A methionine near the start of a helix is the landmark of this site, with leucines, valines, two phenylalanines and several acidic residues around it. The target is a carrier domain-containing protein from Gammaproteobacteria, possibly one domain of a longer chain, and the binder is a 126-residue nanobody. All structures and binding outcomes here are computed, not measured.

Target sequence: MDSVDAVRDFIKSLLELKGESSDVSDTEPLLPAGLIDSMDVVQTVLFLEENFGVDFSVRPFTPDDFESIESISRLASLEQWRI

Starting nanobody: QVQLVESGGGPVEAGGSLRLSCAASGRTFGQRLMAWFRQAPGKEREFLSVLYVKVGLTSIADSVKGRFTMSRDPAKITVYLQMNGLKPEDTAVYYCAATNAAVLYRLLFAGDMDDWGQGTQVTVSS

Predicted complex (target, then binder):
């Protein structure tokens, strides 16, 4: 499963657990629109580290990285062999 | 296994401040979530804050946002809860907790935690 597909599935499941619509596009604003919050960011960071081996102690991130599924998917690239 | 020891509780007057500490020891600490909960008399344990220890990323409950801050000492296996503007309703036993889970429920419940400290009493007088 590529990183975009995995991130999309993860984000959609977070929204469903919150009782929100999971009908979101890959470019739809998430953190800026308040669809995800700081707890969701913590869970997303953990998801990326566990499933893609990203080490956020050495790879910095900003709130902009959590703008959309597409943005989050770019964080998932450990070897940057996609996109 | 993670061993957690809270300290810093005690009596305090309304409007005052306290800083709680939680020293953690044991295996796999570097990737663990640590959290603060409290339990007032006759109530369920209430989630207050969580910290991803590896990077210091935090989230704090709306009920205490603006008054309580969670932090860590990156040189030690220690997390803190800074409590400002204390009110009598903040009177409770405060617990440090930890989990090694990679994915959490959207709402953190006490049942999600693997390890607990013994708690420290905070008593806020009016």
């Amino acid at each position: 499963m590529d990183s975009v597909d995995a991130v999309r599935d993860f984000i959609k499941s977070l929204l469903e657990l919150k009782g929100e619509s999971s009908d979101v596009s890959d470019t739809e604003p998430l953190l800026p629109a308040g669809l995800i919050d700081s707890m969701d960011v913590v869970q997303t960071v953990l998801f990326l580290e566990e499933n893609f081996g990203v080490d956020f102690s050495v790879r910095p991130f900003t709130p902009d990285d959590f703008e959309s599924i597409e943005s989050i998917s770019r964080l998932a690239s450990l070897e940057q062999w996609r996109i | 296994q993670v061993q957690l020891v809270e300290s810093g509780g005690g009596p305090v007057e309304a409007g005052g401040s306290l800083r709680l500490s939680c020293a953690a020891s044991g295996r796999t600490f570097g990737q663990r979530l640590m959290a603060w909960f409290r339990q007032a008399p006759g109530k369920e344990r209430e989630f207050l804050s969580v910290l991803y220890v590896k990077v210091g990323l935090t989230s704090i409950a709306d009920s205490v946002k603006g008054r309580f801050t969670m932090s860590r000492d990156p040189a030690k296996i220690t997390v803190y809860l800074q409590m400002n503007g204390l009110k009598p309703e903040d009177t409770a036993v405060y617990y440090c907790a930890a989990t090694n889970a990679a994915v959490l429920y959207r709402l953190l419940f006490a049942g999600d935690m693997d390890d607990w400290g013994q708690g420290t009493q905070v008593t806020v007088s009016s």

Numbering runs sequentially along each chain rather than following an antibody scheme. In the starting model, the binder's Phe47, Val50, Ser59 and Leu108 surround the target's Met39. CDR2 lies along the target helix that carries Val45, Leu46 and Glu49, while CDR3 reaches the target's Gln43. Each trial mutates the working design, the best so far, and is compared with it.

## Trial 1: L33E

L33E is predicted to be a large step back from the working design. The binder's Leu33, in CDR1, rests against the target's Leu46, whereas the glutamate variant cannot be placed with confidence. A carboxylate is probably costly to bury against a leucine, especially on an already acidic surface.

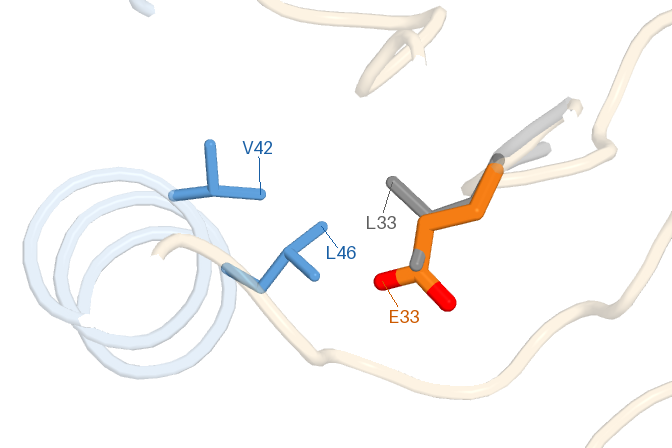
L33E, overlaid on the earlier pose near target Val42 and Leu46, with the old side chain gray, the new one orange and target residues blue. These views use one predicted model apiece and draw its polar contacts as dashes; the description keeps to bonds found in a majority of the models.

## Trial 2: Y52P

Given Y52P, the variant is expected to fall short of the working design. The binder's Tyr52, in CDR2, covers target Val45, Leu46 and Glu49 and hydrogen-bonds to that glutamate. Proline yields no reliable pose, plausibly because it lacks both the reach and the hydrogen-bond donor, and constrains the backbone too.

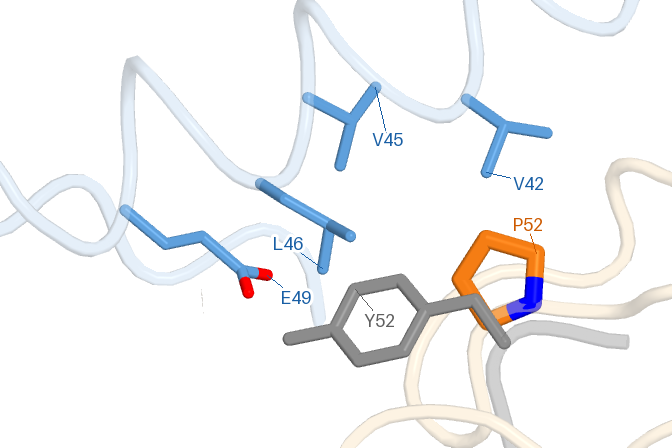
Y52P beside target Val42, Val45, Leu46 and Glu49.

## Trial 3: Y52K

If the binder takes on Y52K, its engagement with the target will likely be badly impaired. Lysine could in principle pair with the target's Glu49, but the model finds no dependable binding mode. A flexible, charged chain seems a poor substitute for a flat ring over target Val45 and Leu46.

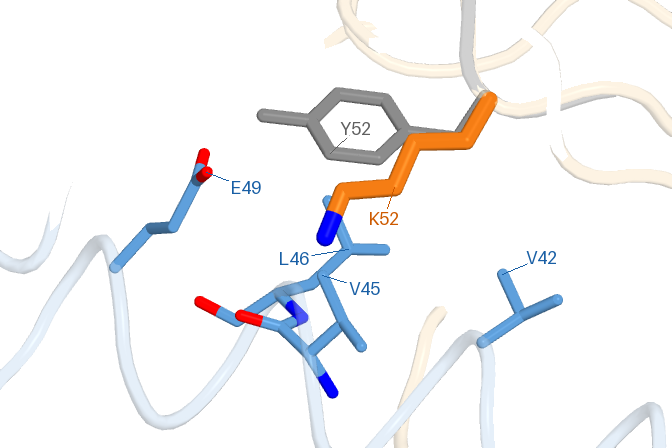
Y52K, overlaid on the earlier pose near target Val45, Leu46 and Glu49.

## Trial 4: V50F/A102T

V50F/A102T lowers predicted affinity. The binder's Val50, in CDR2, touches target Met39, and its Ala102, in CDR3, touches target Glu50. With both enlarged, the pose becomes uncertain. Phenylalanine may crowd the methionine, but this trial cannot separate the two mutations.

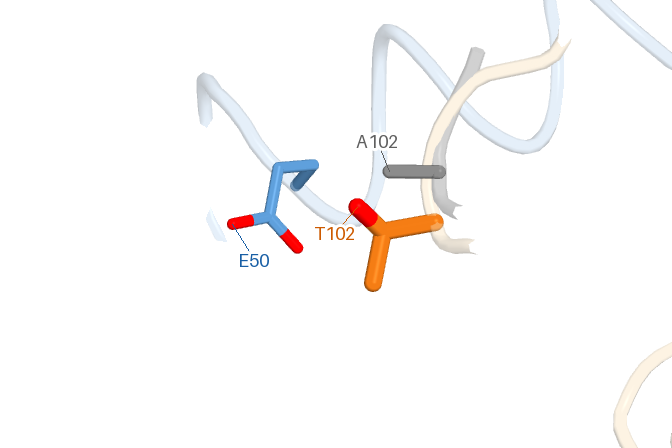
A102T beside target Glu50.

## Trial 5: V55S

V55S is a predicted improvement on the working design. The binder's Val55, in CDR2, leans on target Phe56; serine meets target Phe61 instead, and the binder's Tyr52 picks up Phe56. A smaller residue may let the loop settle closer to both rings, outweighing a lost backbone hydrogen bond from binder Leu104 to target Gln43. V55S joins the working design.

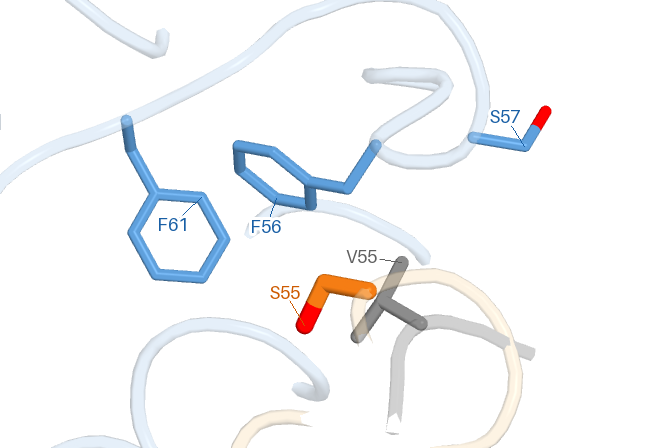
V55S beside target Phe56, Ser57 and Phe61.

## Trial 6: V103T

With V103T, the variant is expected to bind about as well as the working design. The binder's Val103, in CDR3, has no lasting target contact, and threonine only grazes target Gln43. The added hydroxyl apparently finds little to do, and valine stays.

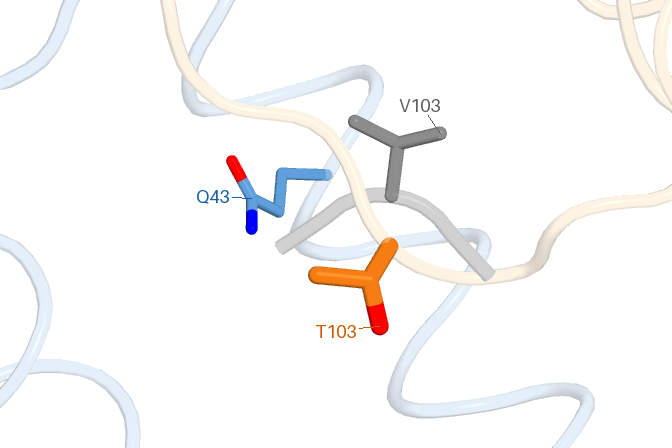
V103T beside target Gln43.

## Trial 7: V103I/R106Y

If the binder takes on V103I/R106Y, its engagement will likely be preserved. Isoleucine just brushes target Gln43. The binder's Arg106, in CDR3, forms salt bridges with target Asp37 and Asp40 but also lies against the like-charged Lys18; tyrosine keeps none of these contacts. Losing attraction and repulsion together may roughly cancel. Neither mutation is kept.

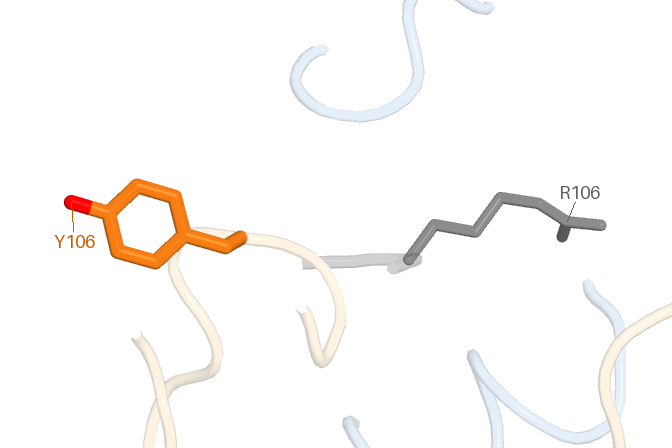
R106Y, with the old binder overlaid on the new pose and no target residue near enough to draw.

## Trial 8: S59T

S59T sharply lowers predicted affinity. The binder's Ser59, in CDR2, sits against target Ser38 and Met39, hydrogen-bonding to the serine and to the methionine's backbone. Threonine keeps the first bond but loses the second, and binder Leu57 slips off target Val45. The extra methyl group probably disturbs a tight fit at the start of the helix.

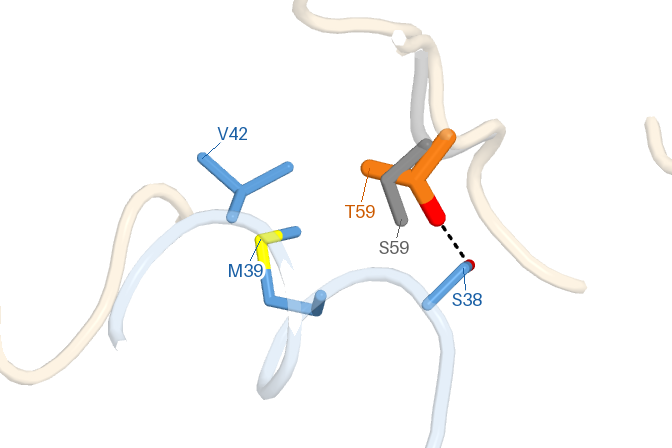
S59T beside target Ser38, Met39 and Val42.

## Trial 9: Y52H/V103F

Y52H/V103F comes out ahead of the working design in predicted binding. Histidine keeps the tyrosine's contacts with target Val45, Leu46 and Phe56 and its hydrogen bond to Glu49, and now also presses against that glutamate. Phenylalanine only skims target Gln43.

The binder's Lys54 and Ser55 gain contact with target Phe56, while Lys54 gives up its salt bridge to target Glu49 and binder Leu57 leaves target Val41. A smaller ring that still donates a hydrogen bond may seat CDR2 better, though neither mutation can be credited alone. Both are carried forward.

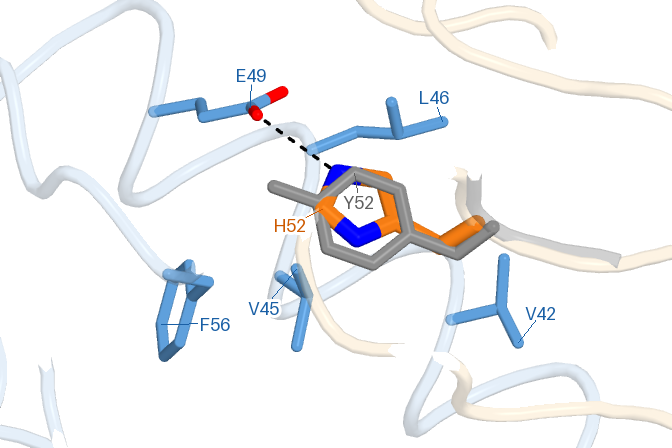
Y52H beside target Val45, Leu46, Glu49 and Phe56.

## Trial 10: S59T

Given S59T on this newer background, the variant is expected to trail the working design. Threonine still touches target Ser38 and Met39 but makes neither of serine's hydrogen bonds. The binder's Lys54 and Ser55 also lose target Phe56, suggesting that the disturbance travels along CDR2.

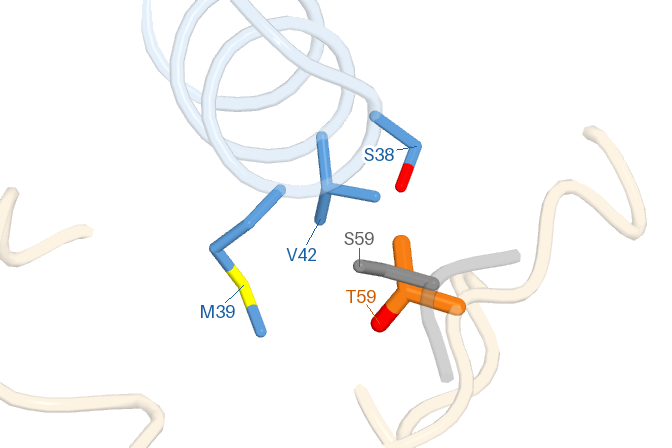
S59T beside target Ser38, Met39 and Val42.

## Trial 11: A102S/R106Y

With A102S/R106Y, engagement will likely stay about the same. The binder's Ala102 lightly touches target Leu46 and Glu50, and serine rests on Glu50. Binder Arg106 has no persistent partner in the current model, so its replacement gives up little, and tyrosine's new contact with target Lys18 brings no evident gain. The working design is unchanged.

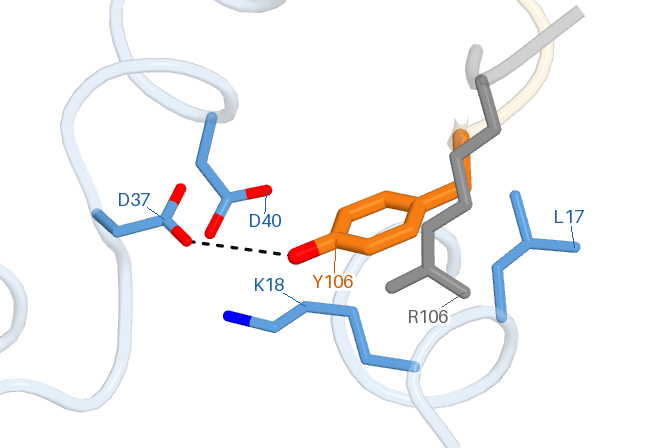
R106Y near target Leu17, Lys18, Asp37 and Asp40.

## Trial 12: L33V

L33V raises predicted affinity. Valine keeps leucine's contact with target Leu46, and the gains appear in CDR3, where binder Tyr105 now touches target Met39 and hydrogen-bonds to the backbone of target Asp40. A shorter side chain that remains nonpolar may let the neighboring loop sit closer. L33V enters the working design.

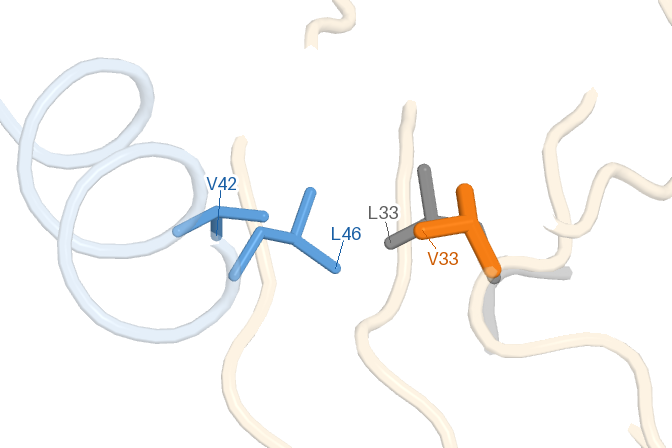
L33V beside target Val42 and Leu46.

## Trial 13: A102T

A102T alone gives no predicted change from the working design. Like alanine, threonine touches target Glu50 and hydrogen-bonds through its backbone to target Gln43. A new salt bridge between binder Arg32 and target Glu49 brings no net benefit, so alanine stays. This tolerance hints that V50F was the liability in trial 4, although the background has since changed.

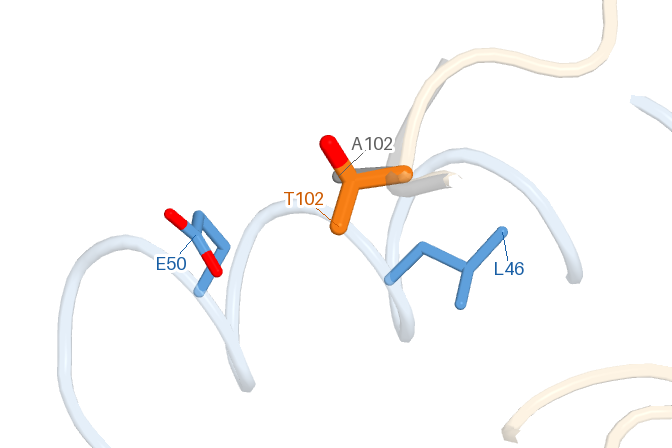
A102T beside target Leu46 and Glu50.

## Trial 14: K54W

Given K54W, the variant is expected to fall far short of the working design. The binder's Lys54, in CDR2, forms a salt bridge with target Asp55 and lies along target Phe56 and Ser57. Tryptophan retains only the Ser57 contact, and binder Tyr105 loses its hold on target Met39 and Asp40. This acidic edge seems to want a positive charge more than a large ring.

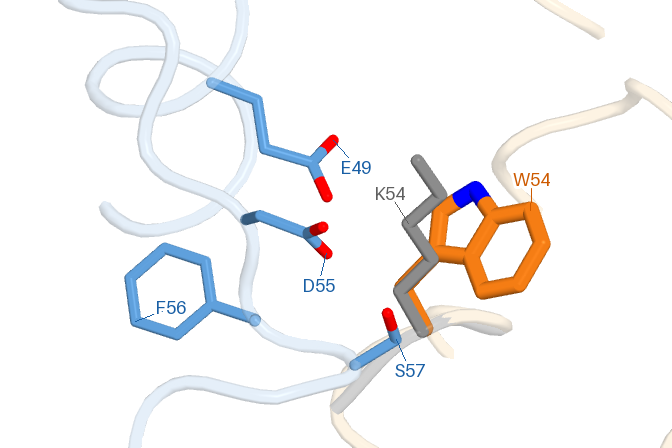
K54W near target Glu49, Asp55, Phe56 and Ser57.

## Trial 15: T58A/A102S

If the binder takes on T58A/A102S, its engagement will likely be impaired. Binder position 58, in CDR2, only brushes target Ser38 and Val42 with either side chain. Serine at 102 keeps target Glu50 but loses the backbone hydrogen bond to Gln43. Binder His52 loosens against target Glu49, and binder Tyr105 loses target Met39 and the Asp40 backbone. Since A102S was tolerated alongside R106Y, Thr58 may help support CDR2, but neither mutation is tested alone.

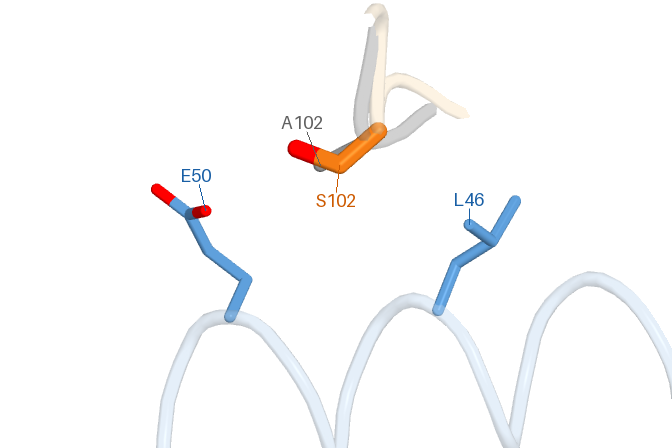
A102S beside target Leu46 and Glu50.

## Trial 16: K54S/S55Y

K54S/S55Y greatly lowers predicted affinity. Serine at binder position 54 makes no lasting contact, forfeiting the salt bridge to target Asp55. Tyrosine at 55 leaves target Phe61 to touch Val45, Glu49 and Phe56, hydrogen-bonding to Glu49 and the Phe56 backbone, and binder Arg32 also pairs with Glu49. However, binder His52 loses target Val45 and Phe56. The tyrosine may be displacing the histidine, though that cost cannot be separated from the missing charge.

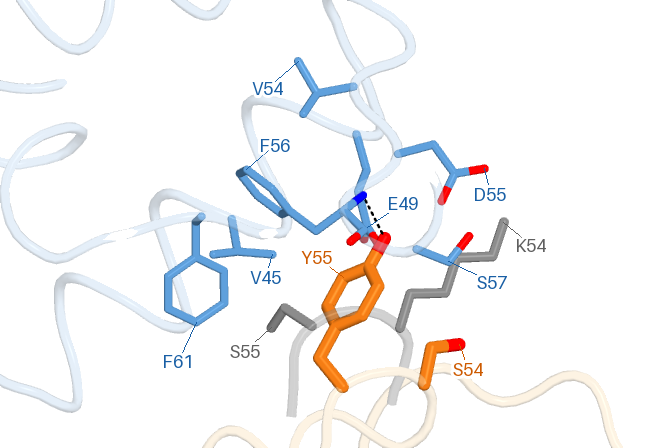
K54S/S55Y near target Val45, Glu49, Asp55, Phe56 and Phe61.

## Trial 17: S59T

S59T, now in the presence of L33V, is a predicted regression from the working design. Threonine keeps the hydrogen bond to target Ser38 but again misses the Met39 backbone. Binder Tyr105 loses contact with target Leu14 and Gln43, along with its bond to the Asp40 backbone. The bond to Met39 is lost on every background tried, which suggests that it helps set the binder's position.

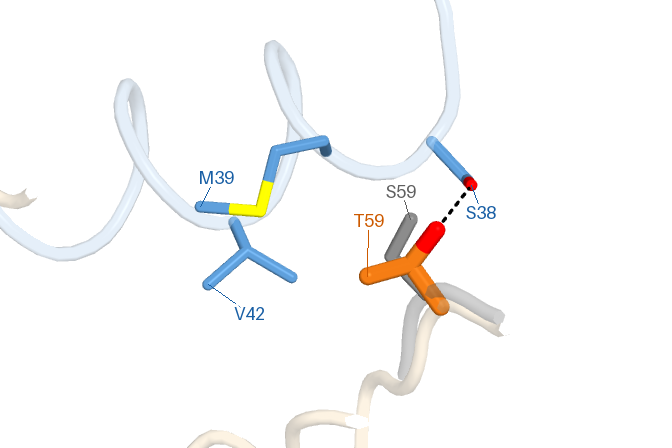
S59T beside target Ser38, Met39 and Val42.

## Trial 18: S55N

Given S55N, the variant is expected to bind much more weakly than the working design. The binder's Ser55 touches target Phe56 and Phe61, while asparagine holds only Phe61. Binder His52 loses target Val45 and Phe56, and binder Lys54 loses its salt bridge to target Asp55. New contacts from binder Leu57 to target Val41 and Val42 do not compensate. Serine's advantage here seems to be its size rather than its polarity.

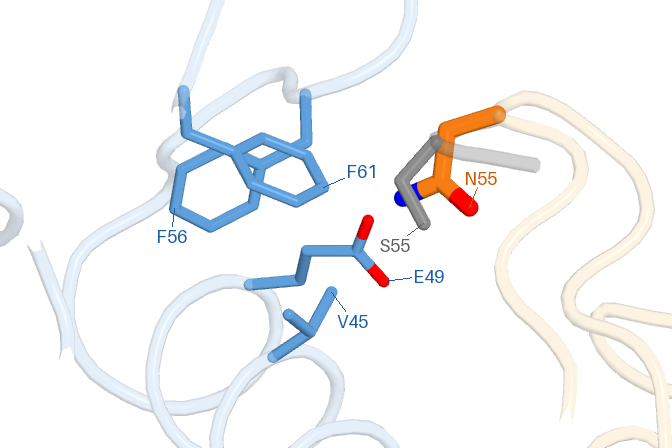
S55N near target Val45, Glu49, Phe56 and Phe61.

## What the predictions favor

The best design overall is the one from trial 12, carrying L33V/Y52H/V55S/V103F. It is predicted to bind far better than the starting nanobody, with a confidently modelled interface.

Final nanobody: QVQLVESGGGPVEAGGSLRLSCAASGRTFGQRVMAWFRQAPGKEREFLSVLHVKSGLTSIADSVKGRFTMSRDPAKITVYLQMNGLKPEDTAVYYCAATNAAFLYRLLFAGDMDDWGQGTQVTVSS

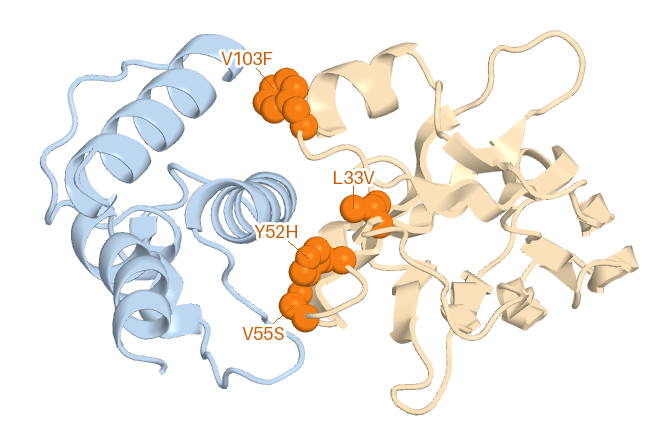
The final complex, with the target pale blue, the binder pale orange and side chains that differ from the start as orange spheres.

Around the target's Met39, the predictions favor a nonpolar cradle of binder Phe47, Val50, Tyr105 and Leu108, with serine at 59 bonding to target Ser38 and the Met39 backbone. Along the target's Val45, Leu46 and Glu49, they favor a compact hydrophobic residue at binder position 33 and a hydrogen-bonding ring at 52. The target loop holding Asp55, Phe56 and Phe61 is best met by lysine at binder position 54 and a small residue at 55.

In CDR3, the backbones of binder Ala102 and Leu104 bond to target Gln43, Tyr105 bonds to target Asp40, and Phe103 rests on target Leu17 and Gln43 in the final model. Binder positions 102, 103 and 106 appear the most forgiving.

The predictions argue against an acid at binder position 33, proline or lysine at 52, loss of the charge at 54, anything larger than serine at 55 or 59, and, less certainly, added bulk at 50.